The surface of the target covered by the nanobody consisted of one face of a helix and the β-strands beside it. The target was the putative mRNA interferase YoeB from Burkholderiaceae.

The target sequence was: MMARGVKFLMPSWRDYHFWRGSDAKIFEKLTGLINECCRSPFKGTGKPERLKHEKAWSRRIDEKNRLVYDVTDELLVVFHCRGHYGDK

The starting nanobody (VHH) was: QWQLVESGGGLVQAGGSLRLSCTASGFTVSSYVFGWYRQTAGNEREWVAFIDPQGMTVYADSVKGRFTISRDNAKNTVYLQMNSLKPEDTAVYYCAALDEYFVTIGGEDAYWGQGTPVTVSS

Predicted starting complex, target first:
Amino acid sequence: MMARGVKFLMPSWRDYHFWRGSDAKIFEKLTGLINECCRSPFKGTGKPERLKHEKAWSRRIDEKNRLVYDVTDELLVVFHCRGHYGDK
Amino acid sequence: QWQLVESGGGLVQAGGSLRLSCTASGFTVSSYVFGWYRQTAGNEREWVAFIDPQGMTVYADSVKGRFTISRDNAKNTVYLQMNSLKPEDTAVYYCAALDEYFVTIGGEDAYWGQGTPVTVSS
């Protein structure tokens, strides 16, 4: 069994730590989704959806916030974890 | 071939300042996300500040407003200016070259310097 490594773009790293310091409920949900995506990137909680114009996936953190990521066999890459992703 | 040389650590009284330097050879500092991490005895290394190739900076909450990461491309050097130092800032400070775009939680796959100790006395 291989665990995926997790990488962050700099803006998503900033927002990850914003949640860590500001909202325990959101941070718990976010970390749970990241761990779940490492095991099951395409199905699970938070209504996984493939984004229309990007090679990326989305999960709901709550009504206002989305986790946006891509995945390879070795890595989960977090692009976005605060607010709605701008691919509307 | 690749080398990171850290300097500037030492003993300083609380409220004081130090500037750490990390000079690279064998590669160009402006092509990578660079970071400063620190480690106290018995604990894992923790991130302090990152700077990316575009100049975006991010700081840990514990140092925000007191520490500044910067880069001098002509000298191929990354700096950490540490002001208003507290005893809690006592640690070994490490410079790391990470990736072109991404960071990791624990600095996996980073190229590390050897560390420079900083002691802040009360």
């Amino acid at each position: 069994m291989m665990a995926r490594g997790v990488k962050f773009l700099m803006p998503s790293w900033r927002d990850y730590h914003f949640w860590r310091g500001s909202d325990a409920k959101i941070f718990e949900k976010l970390t749970g989704l990241i761990n779940e995506c490492c095991r099951s990137p395409f199905k699970g909680t938070g209504k996984p959806e493939r984004l229309k114009h990007e090679k990326a996936w989305s999960r709901r953190i709550d009504e206002k916030n989305r986790l946006v990521y891509d995945v390879t066999d070795e890595l989960l890459v977090v692009f976005h974890c605060r607010g709605h992703y701008g691919d509307k | 071939q690749w080398q990171l040389v850290e300097s500037g650590g030492g003993l300083v009284q609380a409220g004081g300042s130090l500037r750490l330097s990390c000079t690279a050879s064998g590669f160009t500092v402006s092509s990578y996300v660079f970071g400063w991490y620190r480690q106290t005895a018995g604990n894992e290394r923790e991130w302090v500040a990152f700077i990316d190739p575009q100049g975006m900076t991010v700081y840990a909450d514990s140092v925000k407003g007191r520490f500044t990461i910067s880069r001098d491309n002509a000298k191929n050097t990354v700096y950490l200016q540490m002001n208003s130092l507290k005893p809690e800032d006592t640690a070994v400070y490490y410079c790391a070259a990470l990736d072109e775009y991404f960071v990791t939680i624990g600095g996996e796959d980073a190229y590390w310097g050897q560390g420079t100790p900083v002691t802040v006395s009360s």

Nothing was tested at the bench; all structures and effects on binding were model predictions. Residues were numbered sequentially along each chain, without an antibody numbering scheme. Each step was made on, and compared with, the best design so far, termed the reference.

In the starting complex, binder CDR3 ran along the target strand containing K7, F8 and L9, with a backbone hydrogen bond from binder V103 to target F8. Binder V33 in CDR1, W47 in the framework and several CDR2 residues covered the target helix around M10, W13, R14 and H17.

The first step, D99→F in CDR3, was predicted to impair binding severely. The aspartate had made no persistent target contact, yet the variant could not be placed reliably on YoeB. The contacts did not explain this, although D99 may have supported the shape of the loop.

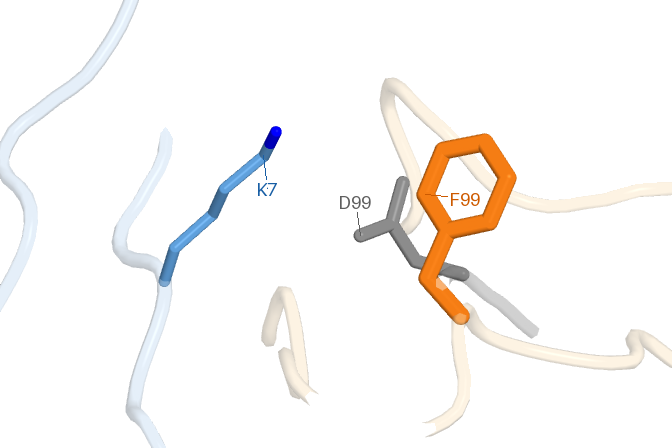
D99→F near target K7, with the old side chain in gray, the new one in orange and the target in blue. Dashes in these pictures mark polar contacts in a single prediction; some don't hold up in repeat predictions, and the text doesn't count them.

With Y101→F in CDR3, predicted binding was essentially unchanged. The tyrosine had only grazed target F8, L9 and M10, whereas the phenylalanine formed a backbone hydrogen bond with M10. Binder I105 and E108 also reached target V6 and L75, respectively, but these additions brought no clear benefit and the change was not kept.

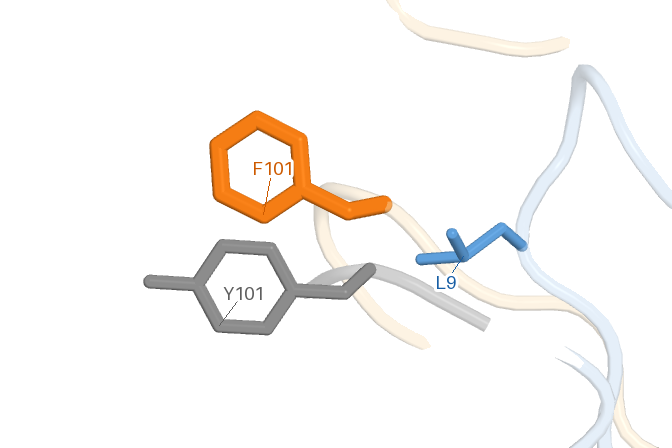
Y101→F beside target L9.

The neighbouring change F102→W was predicted to be deleterious. The phenylalanine had rested against target K7, F8, L9 and V77, and with tryptophan no dependable binding arrangement emerged. The larger indole probably fitted this strand surface less well.

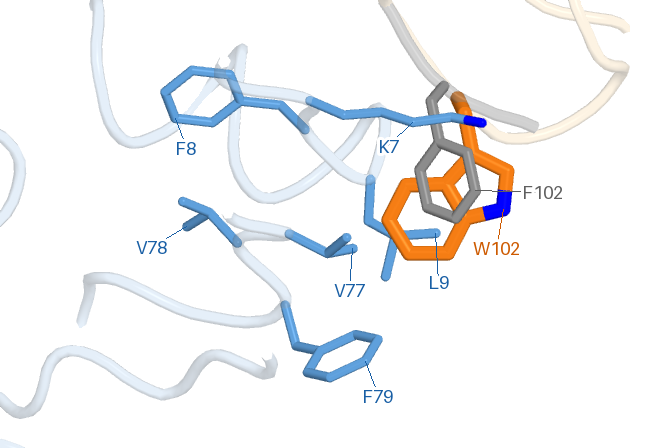
F102→W with target K7, F8, L9, V77, V78 and F79.

Combining V58→W in CDR2 with V103→Y and I105→E in CDR3 greatly reduced predicted binding. The original aliphatic residues had all touched target W13, and the variant had no well-defined position on the target. Added bulk or a charge beside target F8 and W13 could have been responsible, but the effects were not separable.

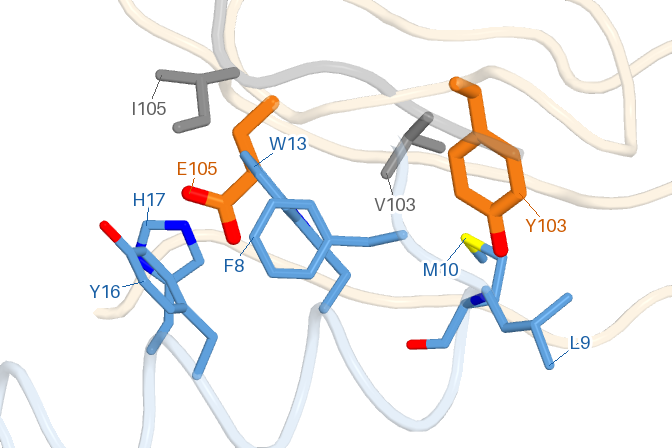
V103→Y and I105→E, overlaid on the earlier pose, near target F8, M10 and W13.

V58→F alone was predicted to improve binding greatly. The valine had contacted target M10, W13 and R14; the phenylalanine lay against W13 and H17, suggesting that an aromatic ring better matched these two ring-bearing residues. Binder V103, I105 and E108 gained packing against target F8, V6 and L75, respectively, while binder D52 lost its packing with M10 and binder F102 with F8. This variant became the reference.

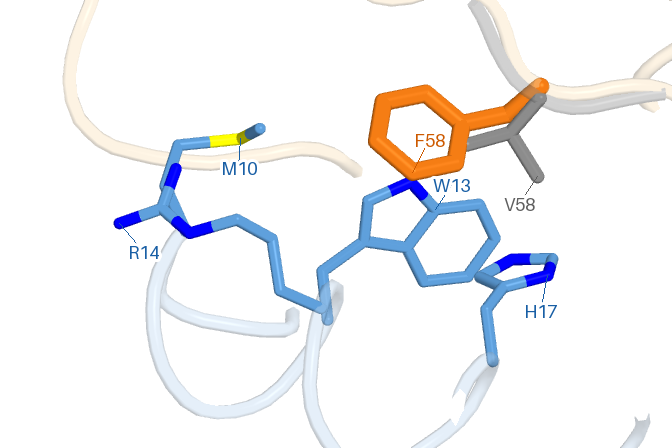
V58→F with target M10, W13, R14 and H17, the old binder overlaid on the new pose.

Predicted binding was stronger after Y101→D, which was also carried forward. In this background, both tyrosine and aspartate made the backbone hydrogen bond to target M10, so the contacts did not account for the gain. A small polar side chain may have suited the local loop conformation.

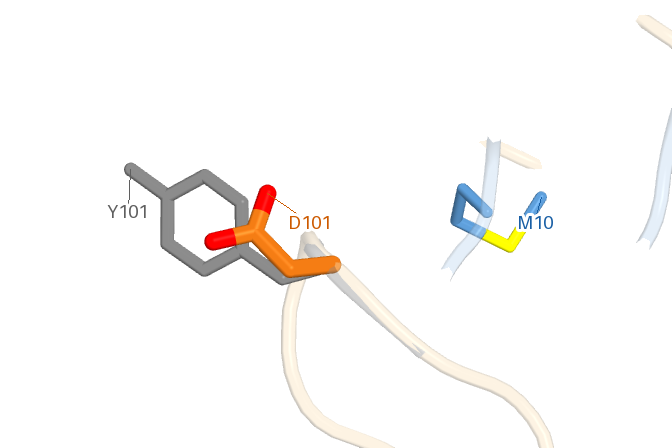
Y101→D beside target M10.

I105→V was predicted to be neutral and was not adopted. The shorter side chain lost contact with target W13 but retained V6 and F8, and the backbone bond to V6 persisted. Elsewhere, binder D52 and F58 gained packing with target M10 and R14, while binder V103 lost it with F8, shifts that may have cancelled out.

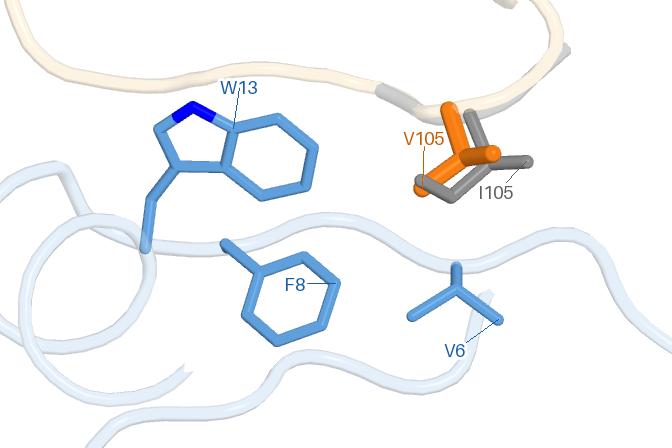
I105→V with target V6, F8 and W13.

In CDR2, M56→F reduced predicted binding. Although the methionine had touched the helix in the starting design, it had no lasting target contact in the reference, and the phenylalanine made none either. The contacts therefore left the loss unexplained.

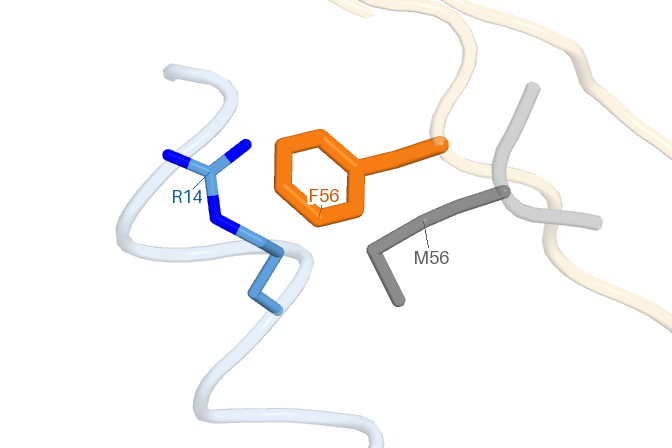
M56→F near target R14.

Predicted binding was much weaker when D52→M in CDR2 accompanied D101→N and F102→Y. Position 52 exchanged a salt bridge with target R14 for packing against M10 and W13, and binder M56 came to touch R14. Positions 101 and 102 kept their contacts. Loss of the charge pair was a plausible cause, though no change was isolated.

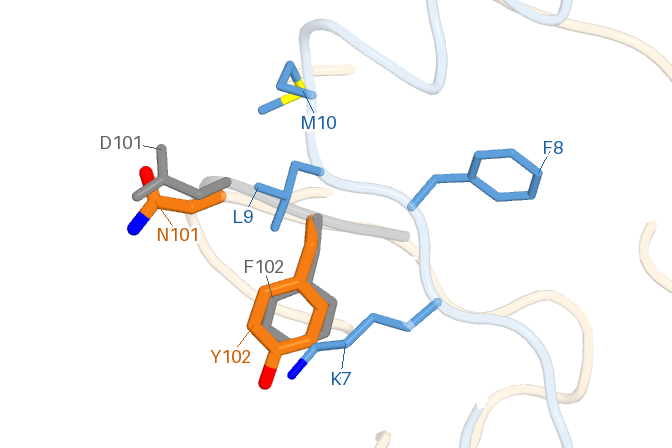
F102→Y and D101→N with target K7, F8, L9 and M10.

E108→F in CDR3 was predicted to be strongly deleterious. The glutamate had lain against target L75, but the variant could not be docked with confidence. A hydrophobic neighbour apparently did not make this site suitable for a rigid ring in place of a flexible, charged side chain.

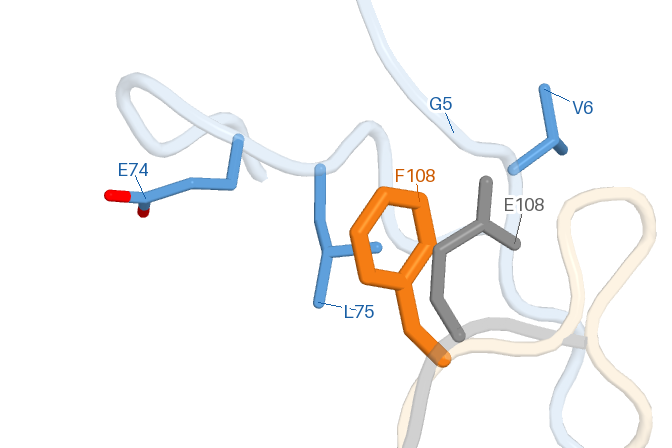
E108→F near target G5, V6, E74 and L75.

The CDR2 change Q54→G left predicted binding about the same, and the reference stood. Glycine removed a hydrogen bond to target R14, which suggested that this bond contributed little, as is common where water can substitute for a polar partner.

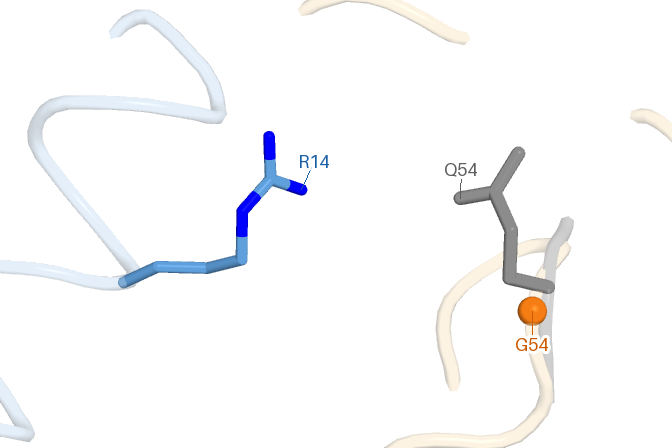
Q54→G beside target R14.

V33→W in CDR1 was predicted to impair binding markedly. The valine had packed against target M10, and its replacement left the complex poorly defined. There was probably too little room against the helix for tryptophan.

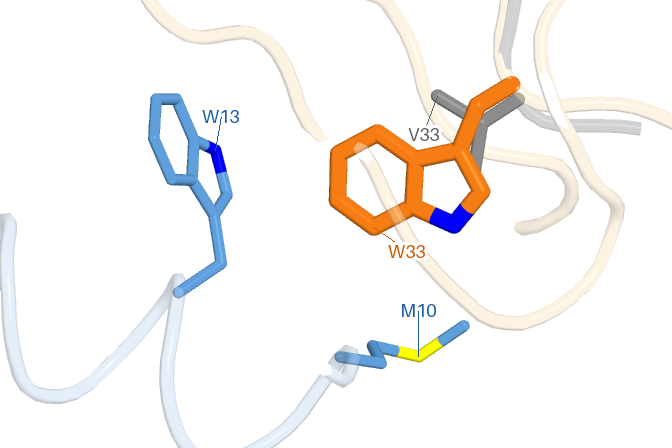
V33→W with target M10 and W13.

Together, Q54→D, F58→I and the CDR3 change D109→R made predicted binding far weaker. They altered residues that had supplied a hydrogen bond to target R14, aromatic packing with W13 and H17, and a salt bridge to K7, and no reliable complex resulted. Removing the ring and placing a positive charge near K7 were both plausible, unseparated causes.

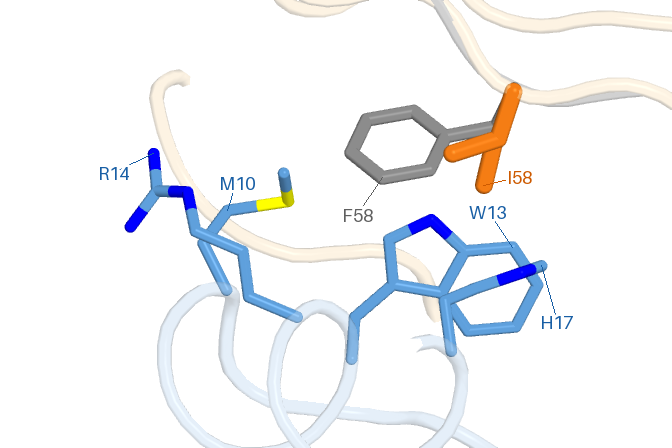
F58→I, overlaid on the earlier pose, with target M10, W13, R14 and H17.

With D101→I, predicted binding was sharply reduced. The aspartate had bonded to target M10 through its backbone, whereas the variant's placement was uncertain. Because tyrosine and phenylalanine had been accommodated here, β-branching seemed a likelier difficulty for the loop than hydrophobicity alone.

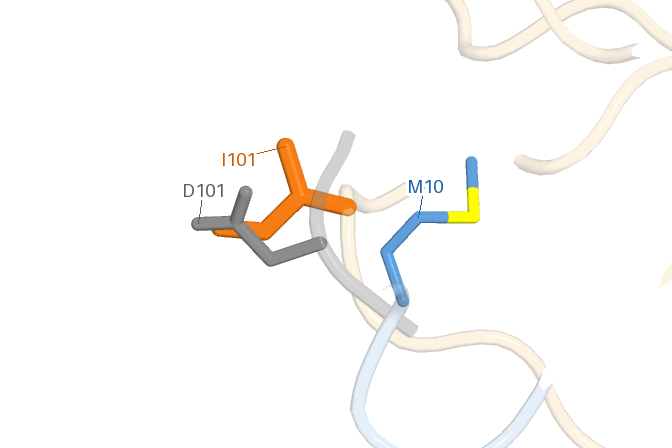
D101→I beside target M10.

Y59→E in CDR2 had no appreciable effect on predicted binding and was not retained. Both residues hydrogen-bonded to target R20 through the binder backbone, consistent with a contact that depended little on the side chain.

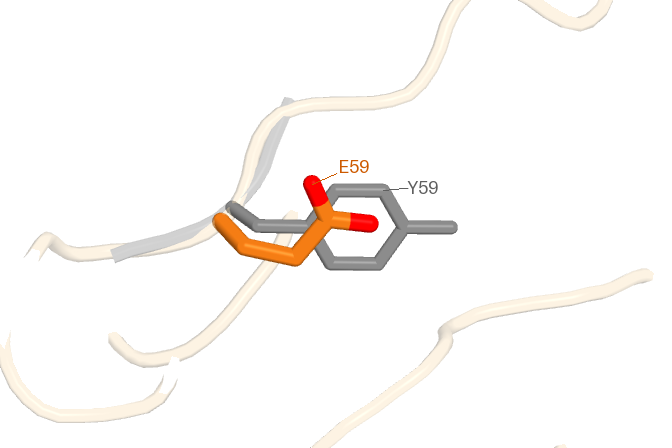
Y59→E, with no target residue close enough to be drawn.

The combination of F34→M in CDR1, M56→F and I105→V was predicted to improve binding and became the reference. Position 34 had no stable target contact before or after. F56 now lay against target R14, while V105 kept the backbone bond to V6 and packed with F8 and W13, though no longer with V6. Binder D52 and F58 gained packing with target M10, and F58 with R14, whereas binder V103 and E108 lost theirs with F8 and L75.

Individually, M56→F had been predicted to be deleterious and I105→V neutral, so their effects appeared to depend on context. M34 may have adjusted the loops from within the domain, but it was never examined alone.

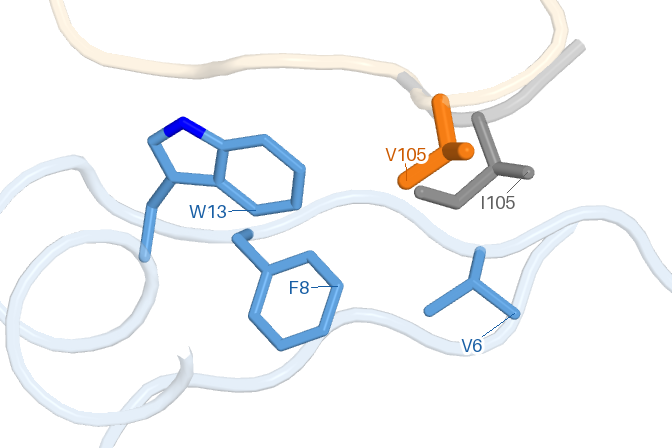
I105→V with target V6, F8 and W13.

Predicted binding was effectively unchanged by D52→E. The longer glutamate preserved packing with target M10 and added a salt bridge to R14. The cost of ordering and desolvating it may have offset that bridge, and the aspartate stayed.

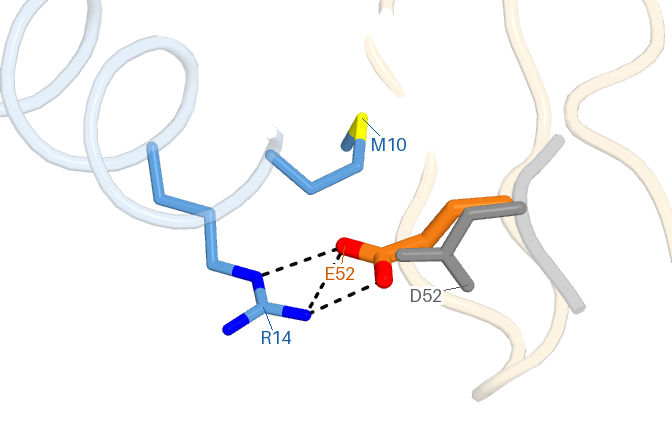
D52→E with target M10 and R14.

Introducing D101→K, V103→Y and T104→M into CDR3 was predicted to be highly deleterious. The backbone bonds to target M10 and F8 survived, and M104 reached L75 as well as K7. However, binder V33 and F58 lost target M10, and binder F102 lost V77. The bulkier loop may have displaced its neighbours, or the charge reversal may have been costly; no single change could be blamed.

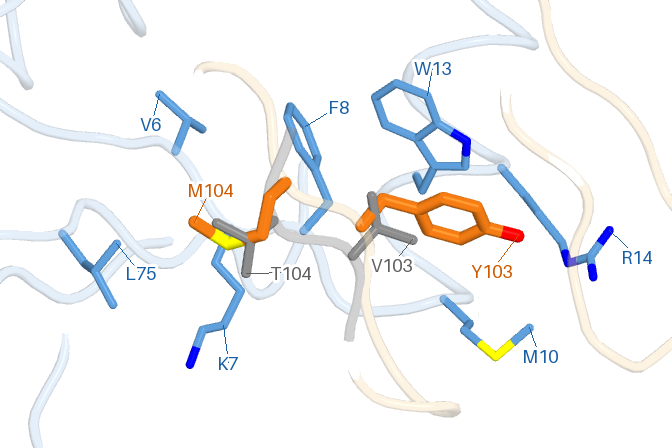
V103→Y and T104→M near target K7, F8, M10, W13 and L75.

D109→W gave much weaker predicted binding. The salt bridge to target K7 was replaced by packing against L75, and binder F102 lost target F8, V77 and F79. New packing by binder V103 and E108 apparently could not compensate, suggesting that the charge pair helped to seat CDR3 on the strands.

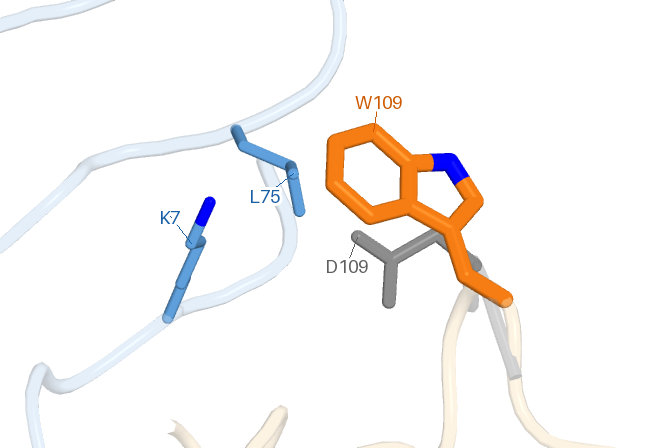
D109→W with target K7 and L75.

The best design overall carried F34→M, M56→F, V58→F, Y101→D and I105→V. Its interface was modelled with confidence, and its predicted binding was far stronger than that of the start.

Its sequence was: QWQLVESGGGLVQAGGSLRLSCTASGFTVSSYVMGWYRQTAGNEREWVAFIDPQGFTFYADSVKGRFTISRDNAKNTVYLQMNSLKPEDTAVYYCAALDEDFVTVGGEDAYWGQGTPVTVSS

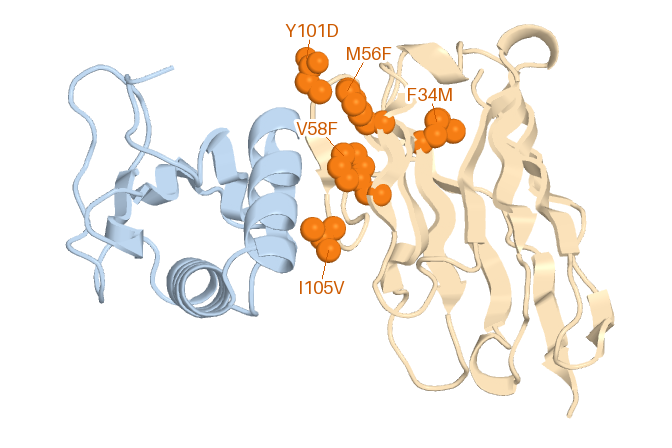
The final complex, with the target in pale blue, the binder in pale orange and side chains differing from the start as orange spheres.

Taken together, the predictions favored aromatic coverage of the target helix. Binder F58 against target W13 and H17 gave the clearest single gain, alongside binder W47 and F50 and a compact V33 against target M10. Along the strands, they favored a CDR3 whose backbone at 101, 103 and 105 paired with target M10, F8 and V6, with aspartate at 101, phenylalanine at 102, valine retained at 103, and valine or isoleucine at 105. Acidic binder residues complemented the basic target residues, D109 pairing with K7 and framework D61 with R20, although the latter was never varied. Either acid served at 52, the single changes at 54 and 59 were tolerated, and F56 was favored only in company with M34 and V105.

The predictions disfavored tryptophan at binder positions 33, 102 and 109, isoleucine at 101, and phenylalanine in place of the acids at 99 and 108. Added hydrophobic bulk was thus favored mainly over the helix from CDR2, while CDR3 was best left closely fitted and acidic.